# Design review: a minibinder against a Phascolarctobacterium zinc-ribbon domain-containing protein

The binder covered a surface built mostly of beta strands, with hydrophobic side chains set among polar and charged ones, on a zinc-ribbon domain-containing protein from Phascolarctobacterium. The 77-residue minibinder met this surface mainly through its first and fourth helices.

Target sequence: MRIDGAGGCFDNRLYEVDIDVAWNIALLCVNEMGVTIDEQDDAAHQLHFHNKKKIMQLAMQSLDEETVQVIMDSTKERLQIYNWKREDKEVNQFYELFEKKLTEYRAFILCPNCSAKISSLVKFCPECGCKVK

Starting binder: QKLSAEEILAIILAVAKFFIFNRGIDDKKILKSMLEIMEYYIEKDPDFKKYLKENPGSADALLVRLIFKELKERVQQ

Computed backbone of the complex, before any changes:
Amino acid sequence: MRIDGAGGCFDNRLYEVDIDVAWNIALLCVNEMGVTIDEQDDAAHQLHFHNKKKIMQLAMQSLDEETVQVIMDSTKERLQIYNWKREDKEVNQFYELFEKKLTEYRAFILCPNCSAKISSLVKFCPECGCKVK
Amino acid sequence: QKLSAEEILAIILAVAKFFIFNRGIDDKKILKSMLEIMEYYIEKDPDFKKYLKENPGSADALLVRLIFKELKERVQQ
Repeated sequence: MRIDGAGGCFDNRLYEVDIDVAWNIALLCVNEMGVTIDEQDDAAHQLHFHNKKKIMQLAMQSLDEETVQVIMDSTKERLQIYNWKREDKEVNQFYELFEKKLTEYRAFILCPNCSAKISSLVKFCPECGCKVK
Repeated sequence: QKLSAEEILAIILAVAKFFIFNRGIDDKKILKSMLEIMEYYIEKDPDFKKYLKENPGSADALLVRLIFKELKERVQQ
């Protein structure tokens, strides 16, 4: 459920992907958002960052098997716990980037010969030349 | 005034958010206060109990249950 209020947004979404993969994708997304990273804790899967208007926080946690919960919060410089915004530019931008990159990630496979990460669409591995399809 | 299940969810998610992003808190009074808020609604509010029962696989319900379990474990340490 997306929760919005005046000055902030808190959302969480579920994805079927390994948490370490999701984390790396999330870091790529955040670096594309034109933000300053304030704190990065790779072991806890937490990231604190900001832009000129908002303070943002990202967290991930594994639920079971290969399911990860991706938790995103965006608030104005003044925290407003009781005012949650359903539509938030930064939260929307993050999840749009994340879902796009996750789709691109799922289009890759491991080469059966050299284990290189390659497009699921290729006939031959570009690293070792073996026939993949 | 009685709160709707949606208003209660917003409160519970605010507590969960605070805990998630402040896991380094060692103050037992703060942790117990957060637990008391979650425990009251999760265990005593009939509308919120119904909401959780009817939405067992939703992202919000799973988050609420996970954070409630983690918070209980932390208070017991």

Every structure and binding outcome here came from computation, and none from experiment. Each round made replacements in the parent sequence, the best binder up to that point.

Round 1. L13R replaced a first-helix leucine that rested on target I3 and F10. When it was introduced, the predicted complex was far weaker, with no reliable binding pose. A charged side chain probably suited this hydrophobic patch poorly.

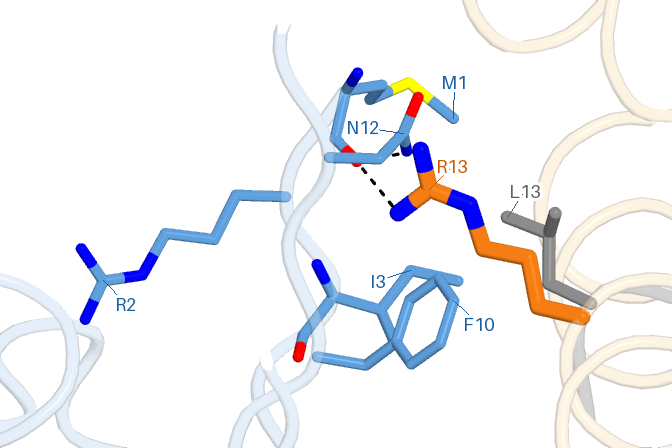
L13R near target I3 and F10, with the old side chain gray, the new one orange and target residues blue. Here and below, any dashes link polar atoms that lie close in one sampled model; the description keeps to bonds found in a majority of the models.

Round 2. E36D shortened a second-helix glutamate that had no lasting target contact. Against the parent sequence, predicted binding was about equivalent, and the replacement was dropped. The aspartate also stayed clear of the target, which likely explained the result.

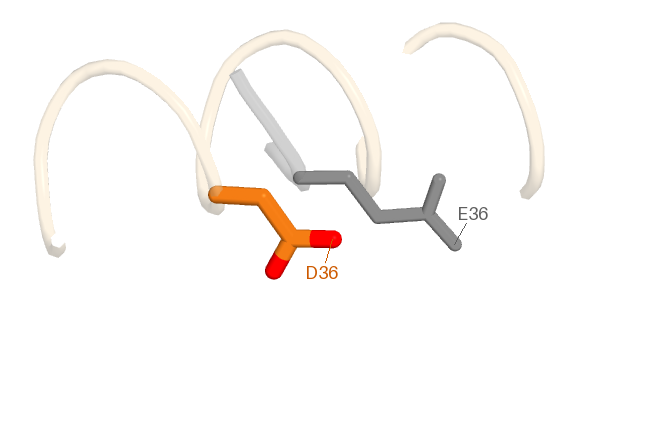
E36D, with no target residue close enough to draw.

Round 3. L13V+K17N+F21T altered three first-helix residues. Binder L13 touched target I3 and F10, binder K17 lay on target F10 and formed a salt bridge with D73, and binder F21 sat against target Q57, L58, A59, I71 and D73. The variant was expected to bind far less tightly than the parent sequence. It could not be placed reliably, perhaps because the smaller side chains gave up both packing and charge pairing, though their effects were not separable.

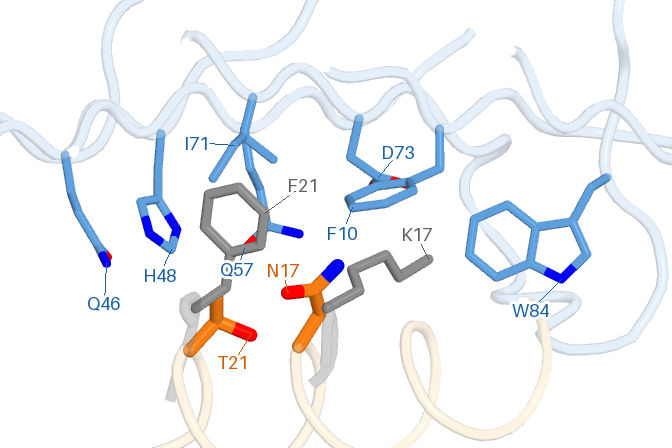
F21T and K17N, laid onto the earlier pose, near target F10, Q57, I71 and D73.

Round 4. F21P+D60N changed the ring lying on target Q57 to A59 and a fourth-helix aspartate that hydrogen-bonded to target N12 and the backbone of target M1. With this pair included, the binder was predicted to underperform the parent sequence by far. No dependable pose emerged. Proline may have distorted the helix, and asparagine removed a charge, so either could have been responsible.

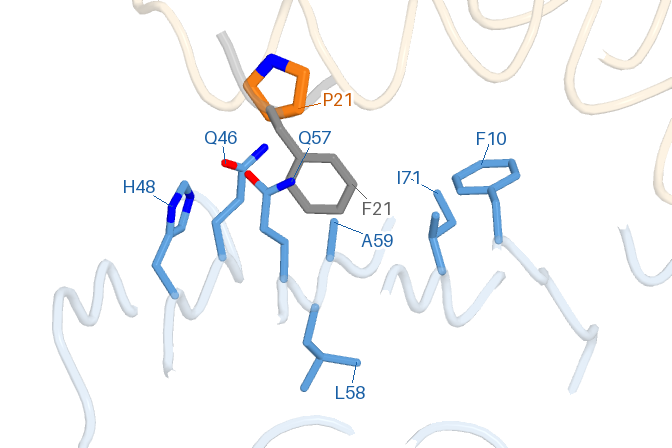
F21P, laid onto the earlier pose, near target Q57, L58, A59 and I71.

Round 5. F21Y+L63Q added a hydroxyl to the same ring and replaced binder L63, which contacted target F10, N12 and Q69. When both were introduced, the modelled complex was far weaker and its geometry uncertain. Added polarity at either packing site was a plausible cause.

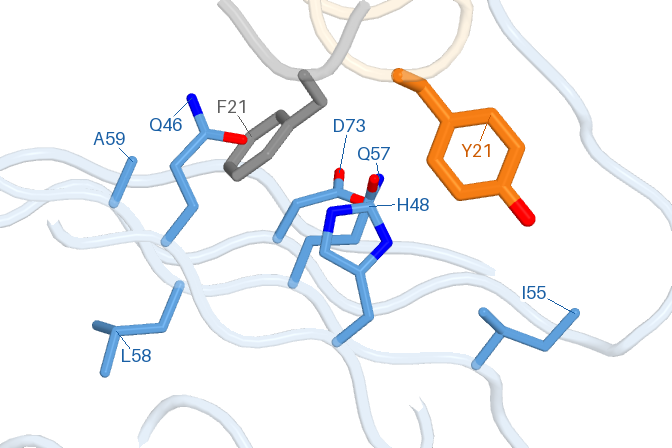
F21Y, laid onto the earlier pose, near target H48, Q57, A59 and D73.

Round 6. D60Y put an aromatic ring in place of the aspartate bonded to target M1 and N12. Against the parent sequence, predicted binding was far weaker, with no settled pose. Tyrosine probably could not reproduce the short carboxylate's hydrogen bonds.

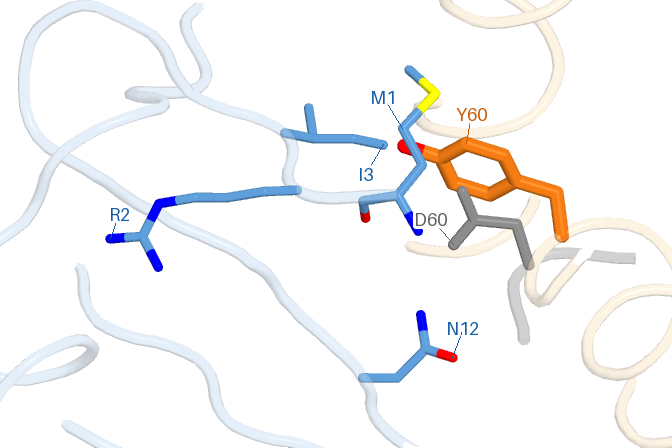
D60Y, laid onto the earlier pose, near target M1, R2, I3 and N12.

Round 7. F21L exchanged the ring that covered target Q57, L58, A59, I71 and D73 for a branched hydrophobic side chain. The variant was expected to bind far less tightly than the parent sequence, and its placement was unreliable. Hydrophobicity alone was apparently insufficient, suggesting that the ring's size and flat shape mattered.

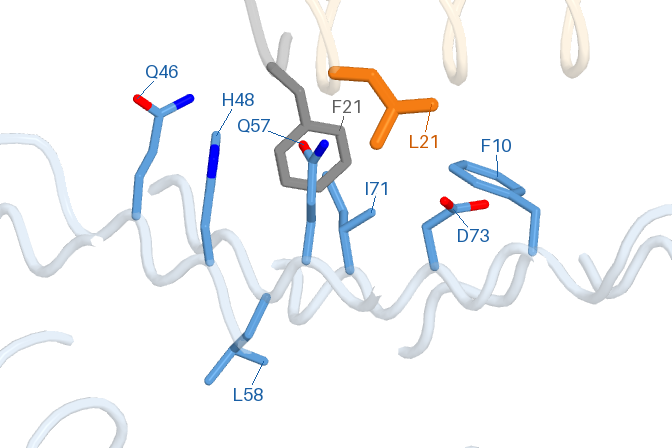
F21L near target Q57, L58, I71 and D73.

Round 8. D60Q offered target M1 and N12 a longer, neutral partner in place of aspartate. With it included, the binder was predicted to fall far short of the parent sequence. No trustworthy pose remained. Glutamine can form hydrogen bonds, so the loss pointed to a need for aspartate's charge, length or both.

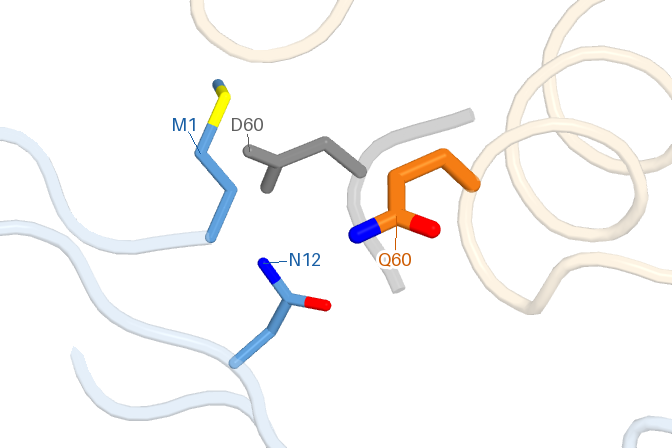
D60Q near target M1 and N12.

Round 9. F21M+D60E replaced the ring over target Q57 to A59 with a flexible chain and lengthened the acid facing target M1 and N12. When the pair was introduced, the computed complex was far weaker and poorly defined. Both kept their broad chemical class, so shape probably mattered at one site or both.

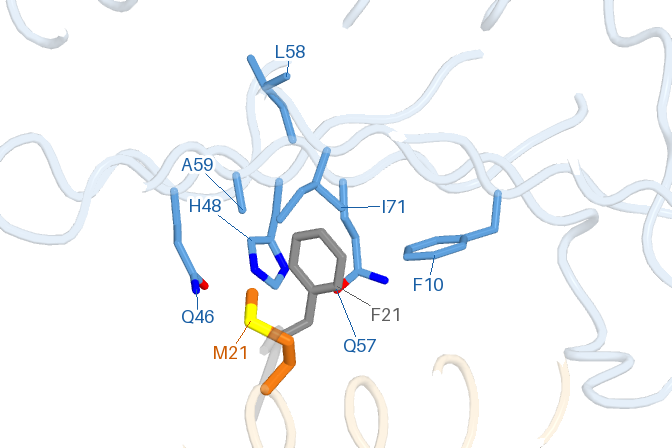
F21M, laid onto the earlier pose, near target Q57, L58, A59 and I71.

Round 10. L66H replaced a fourth-helix leucine that leaned on target Q61. Against the parent sequence, still the starting design, predicted binding was stronger, and L66H was carried forward. Histidine kept that contact and also reached target L63. Its polar ring may have suited a site shared by an amide and a hydrophobic side chain.

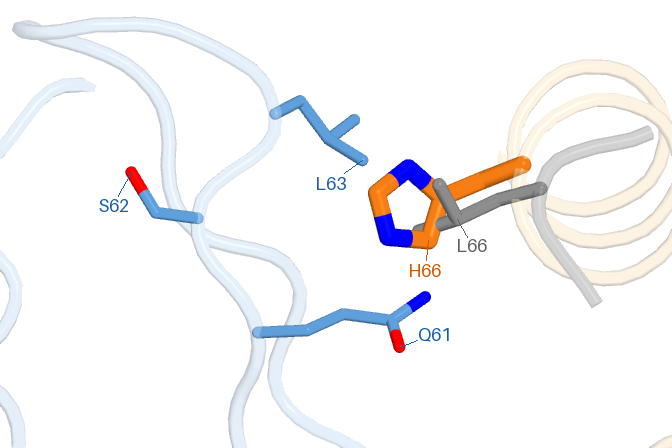
L66H near target Q61, S62 and L63.

Round 11. E6K+I25L reversed the charge of a first-helix residue that grazed target M1 and changed a loop residue with no stable target contact. The variant was expected to bind about as well as the parent sequence and was not kept. Binder K6 settled against target M1, apparently to little benefit, while binder L25 stayed off the interface.

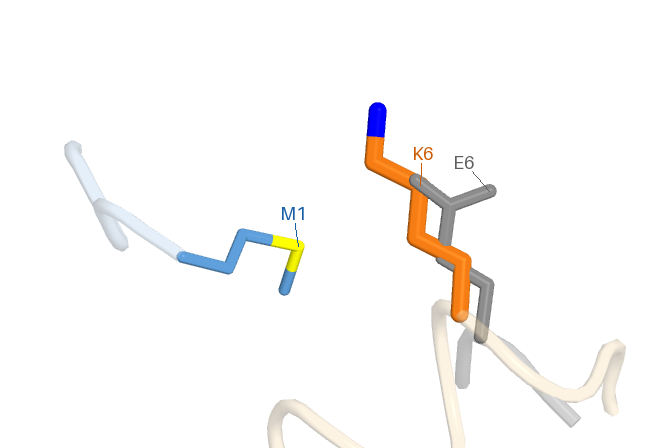
E6K near target M1.

Round 12. F21N put a small amide where the ring met target Q57, L58, A59, I71 and D73. With it included, the binder was predicted to trail the parent sequence by far, and no clear pose formed. As with leucine, losing the broad aromatic surface was the likely cause.

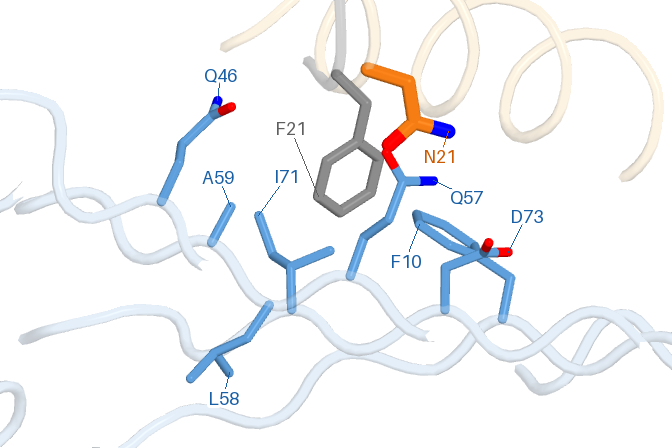
F21N, laid onto the earlier pose, near target Q57, A59, I71 and D73.

Round 13. L63Q, now alone, replaced the binder leucine lying against target F10, N12 and Q69. When it was introduced, the predicted complex was far weaker and lacked a reliable pose. Target F10 probably needed a nonpolar neighbour. This replacement could have accounted for round 5 by itself, leaving the effect of F21Y unknown.

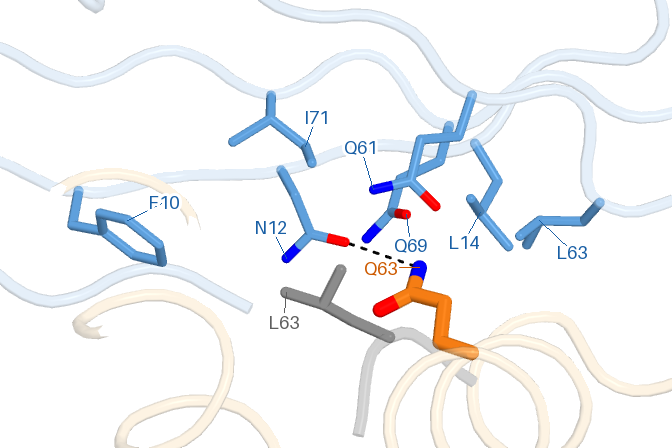
Binder L63Q near target F10, N12, Q69 and I71.

Round 14. D60I made the hydrogen-bonding partner of target M1 and N12 hydrophobic. Against the parent sequence, computed binding was far weaker, with no dependable placement. Isoleucine's side chain cannot make those bonds, which fitted a specific preference for aspartate.

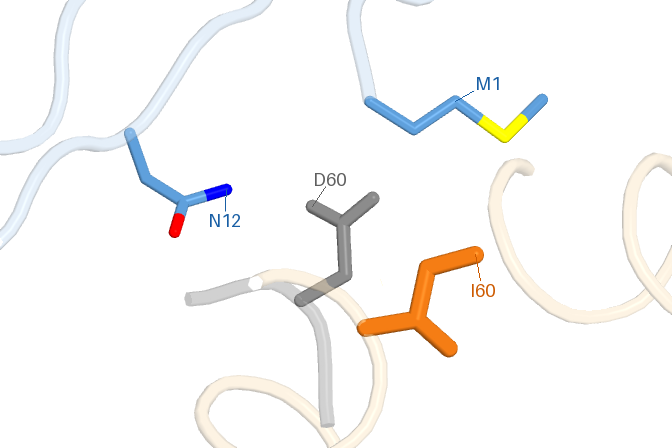
D60I, laid onto the earlier pose, near target M1 and N12.

Round 15. A14R+G24K replaced a first-helix alanine that brushed target I3 and a loop glycine with no lasting target contact. The variant was expected to bind more tightly than the parent sequence, and both replacements were kept. Binder R14 and K24 lightly touched target D4 and E39, respectively. Target R2 gained packing from binder L9 and L13 and a salt bridge with binder D60. Attraction to the target's acids or the closer fit around R2 may have helped, but neither replacement was tested alone.

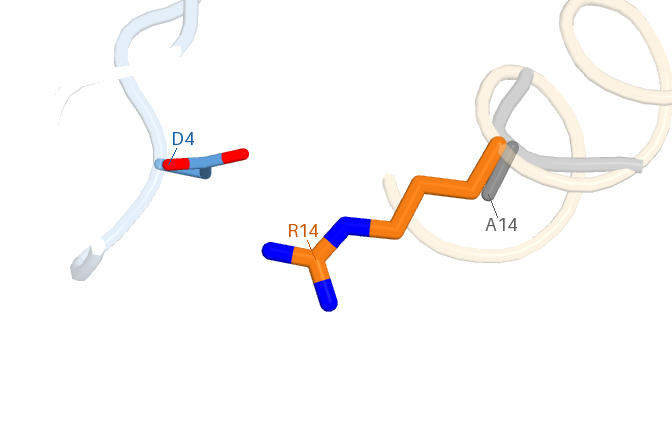
A14R near target D4.

Round 16. F18K+S33A+L62K changed two residues without regular target contacts, in the first and second helices, and a fourth-helix leucine that rested on target L63. With these included, the binder was predicted to outbind the parent sequence, and all were carried forward. Binder K62 still lay against target L63, presumably through its hydrocarbon stem. Binder K18 and A33 stayed off the interface, and binder R23 lost its hydrogen bond to target Q61. These contacts did not explain the gain.

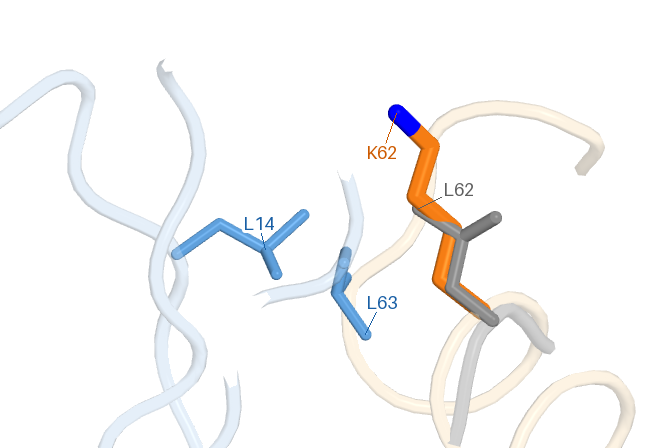
L62K near target L14 and L63.

Round 17. I67T put a smaller, polar residue at a fourth-helix position that skimmed target Q61. When it was introduced, the modelled complex was tighter, and the replacement was retained. Threonine made no persistent target contact, but binder I20 regained the contact with target I71 seen in the starting design. The benefit may therefore have been indirect.

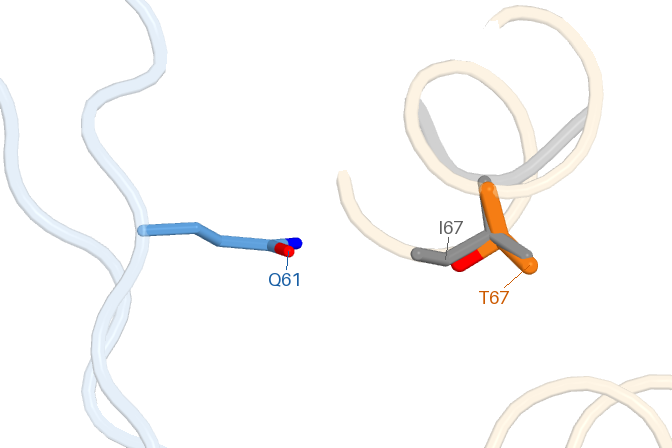
I67T near target Q61.

Round 18. A59S added a hydroxyl to a fourth-helix alanine that touched target N12 and L14 and made a backbone hydrogen bond to target Q69. Against the parent sequence, predicted binding was about equivalent, so alanine stayed. Serine kept those contacts and added hydrogen bonds to the backbone and side chain of target N12, which perhaps only repaid the cost of taking the hydroxyl out of water.

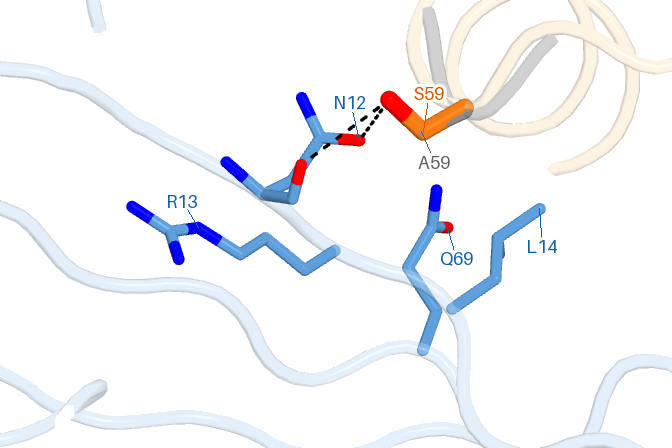
A59S near target N12, R13, L14 and Q69.

The best design came from round 17 and carried A14R+F18K+G24K+S33A+L62K+L66H+I67T. Its interface was modelled with confidence, and it was predicted to bind far better than the starting design.

Final binder: QKLSAEEILAIILRVAKKFIFNRKIDDKKILKAMLEIMEYYIEKDPDFKKYLKENPGSADAKLVRHTFKELKERVQQ

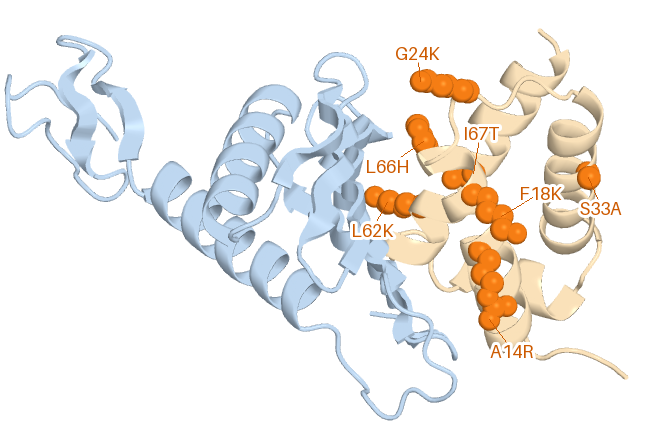
The whole final complex, with the target pale blue, the binder pale orange and side chains that differ from the start as orange spheres.

On this target, the predictions favored four binder anchors: phenylalanine at 21 over target Q57 to A59, I71 and D73; aspartate at 60, bonded to target N12 and salt-bridged to target R2 in the final model; and leucines at 13 and 63 against target F10. The salt bridge from binder K17 to target D73 also persisted, although it was never tested alone. The replacements to avoid were leucine or asparagine at 21, tyrosine, glutamine or isoleucine at 60, arginine at 13 and glutamine at 63.

Predicted gains came from outside those anchors. The models favored histidine at binder position 66 beside target Q61 and L63, threonine at 67, the positive pair at 14 and 24 near target D4 and E39, and F18K+S33A+L62K as a group. Extra contacts at binder positions 6 and 59 brought no clear predicted benefit.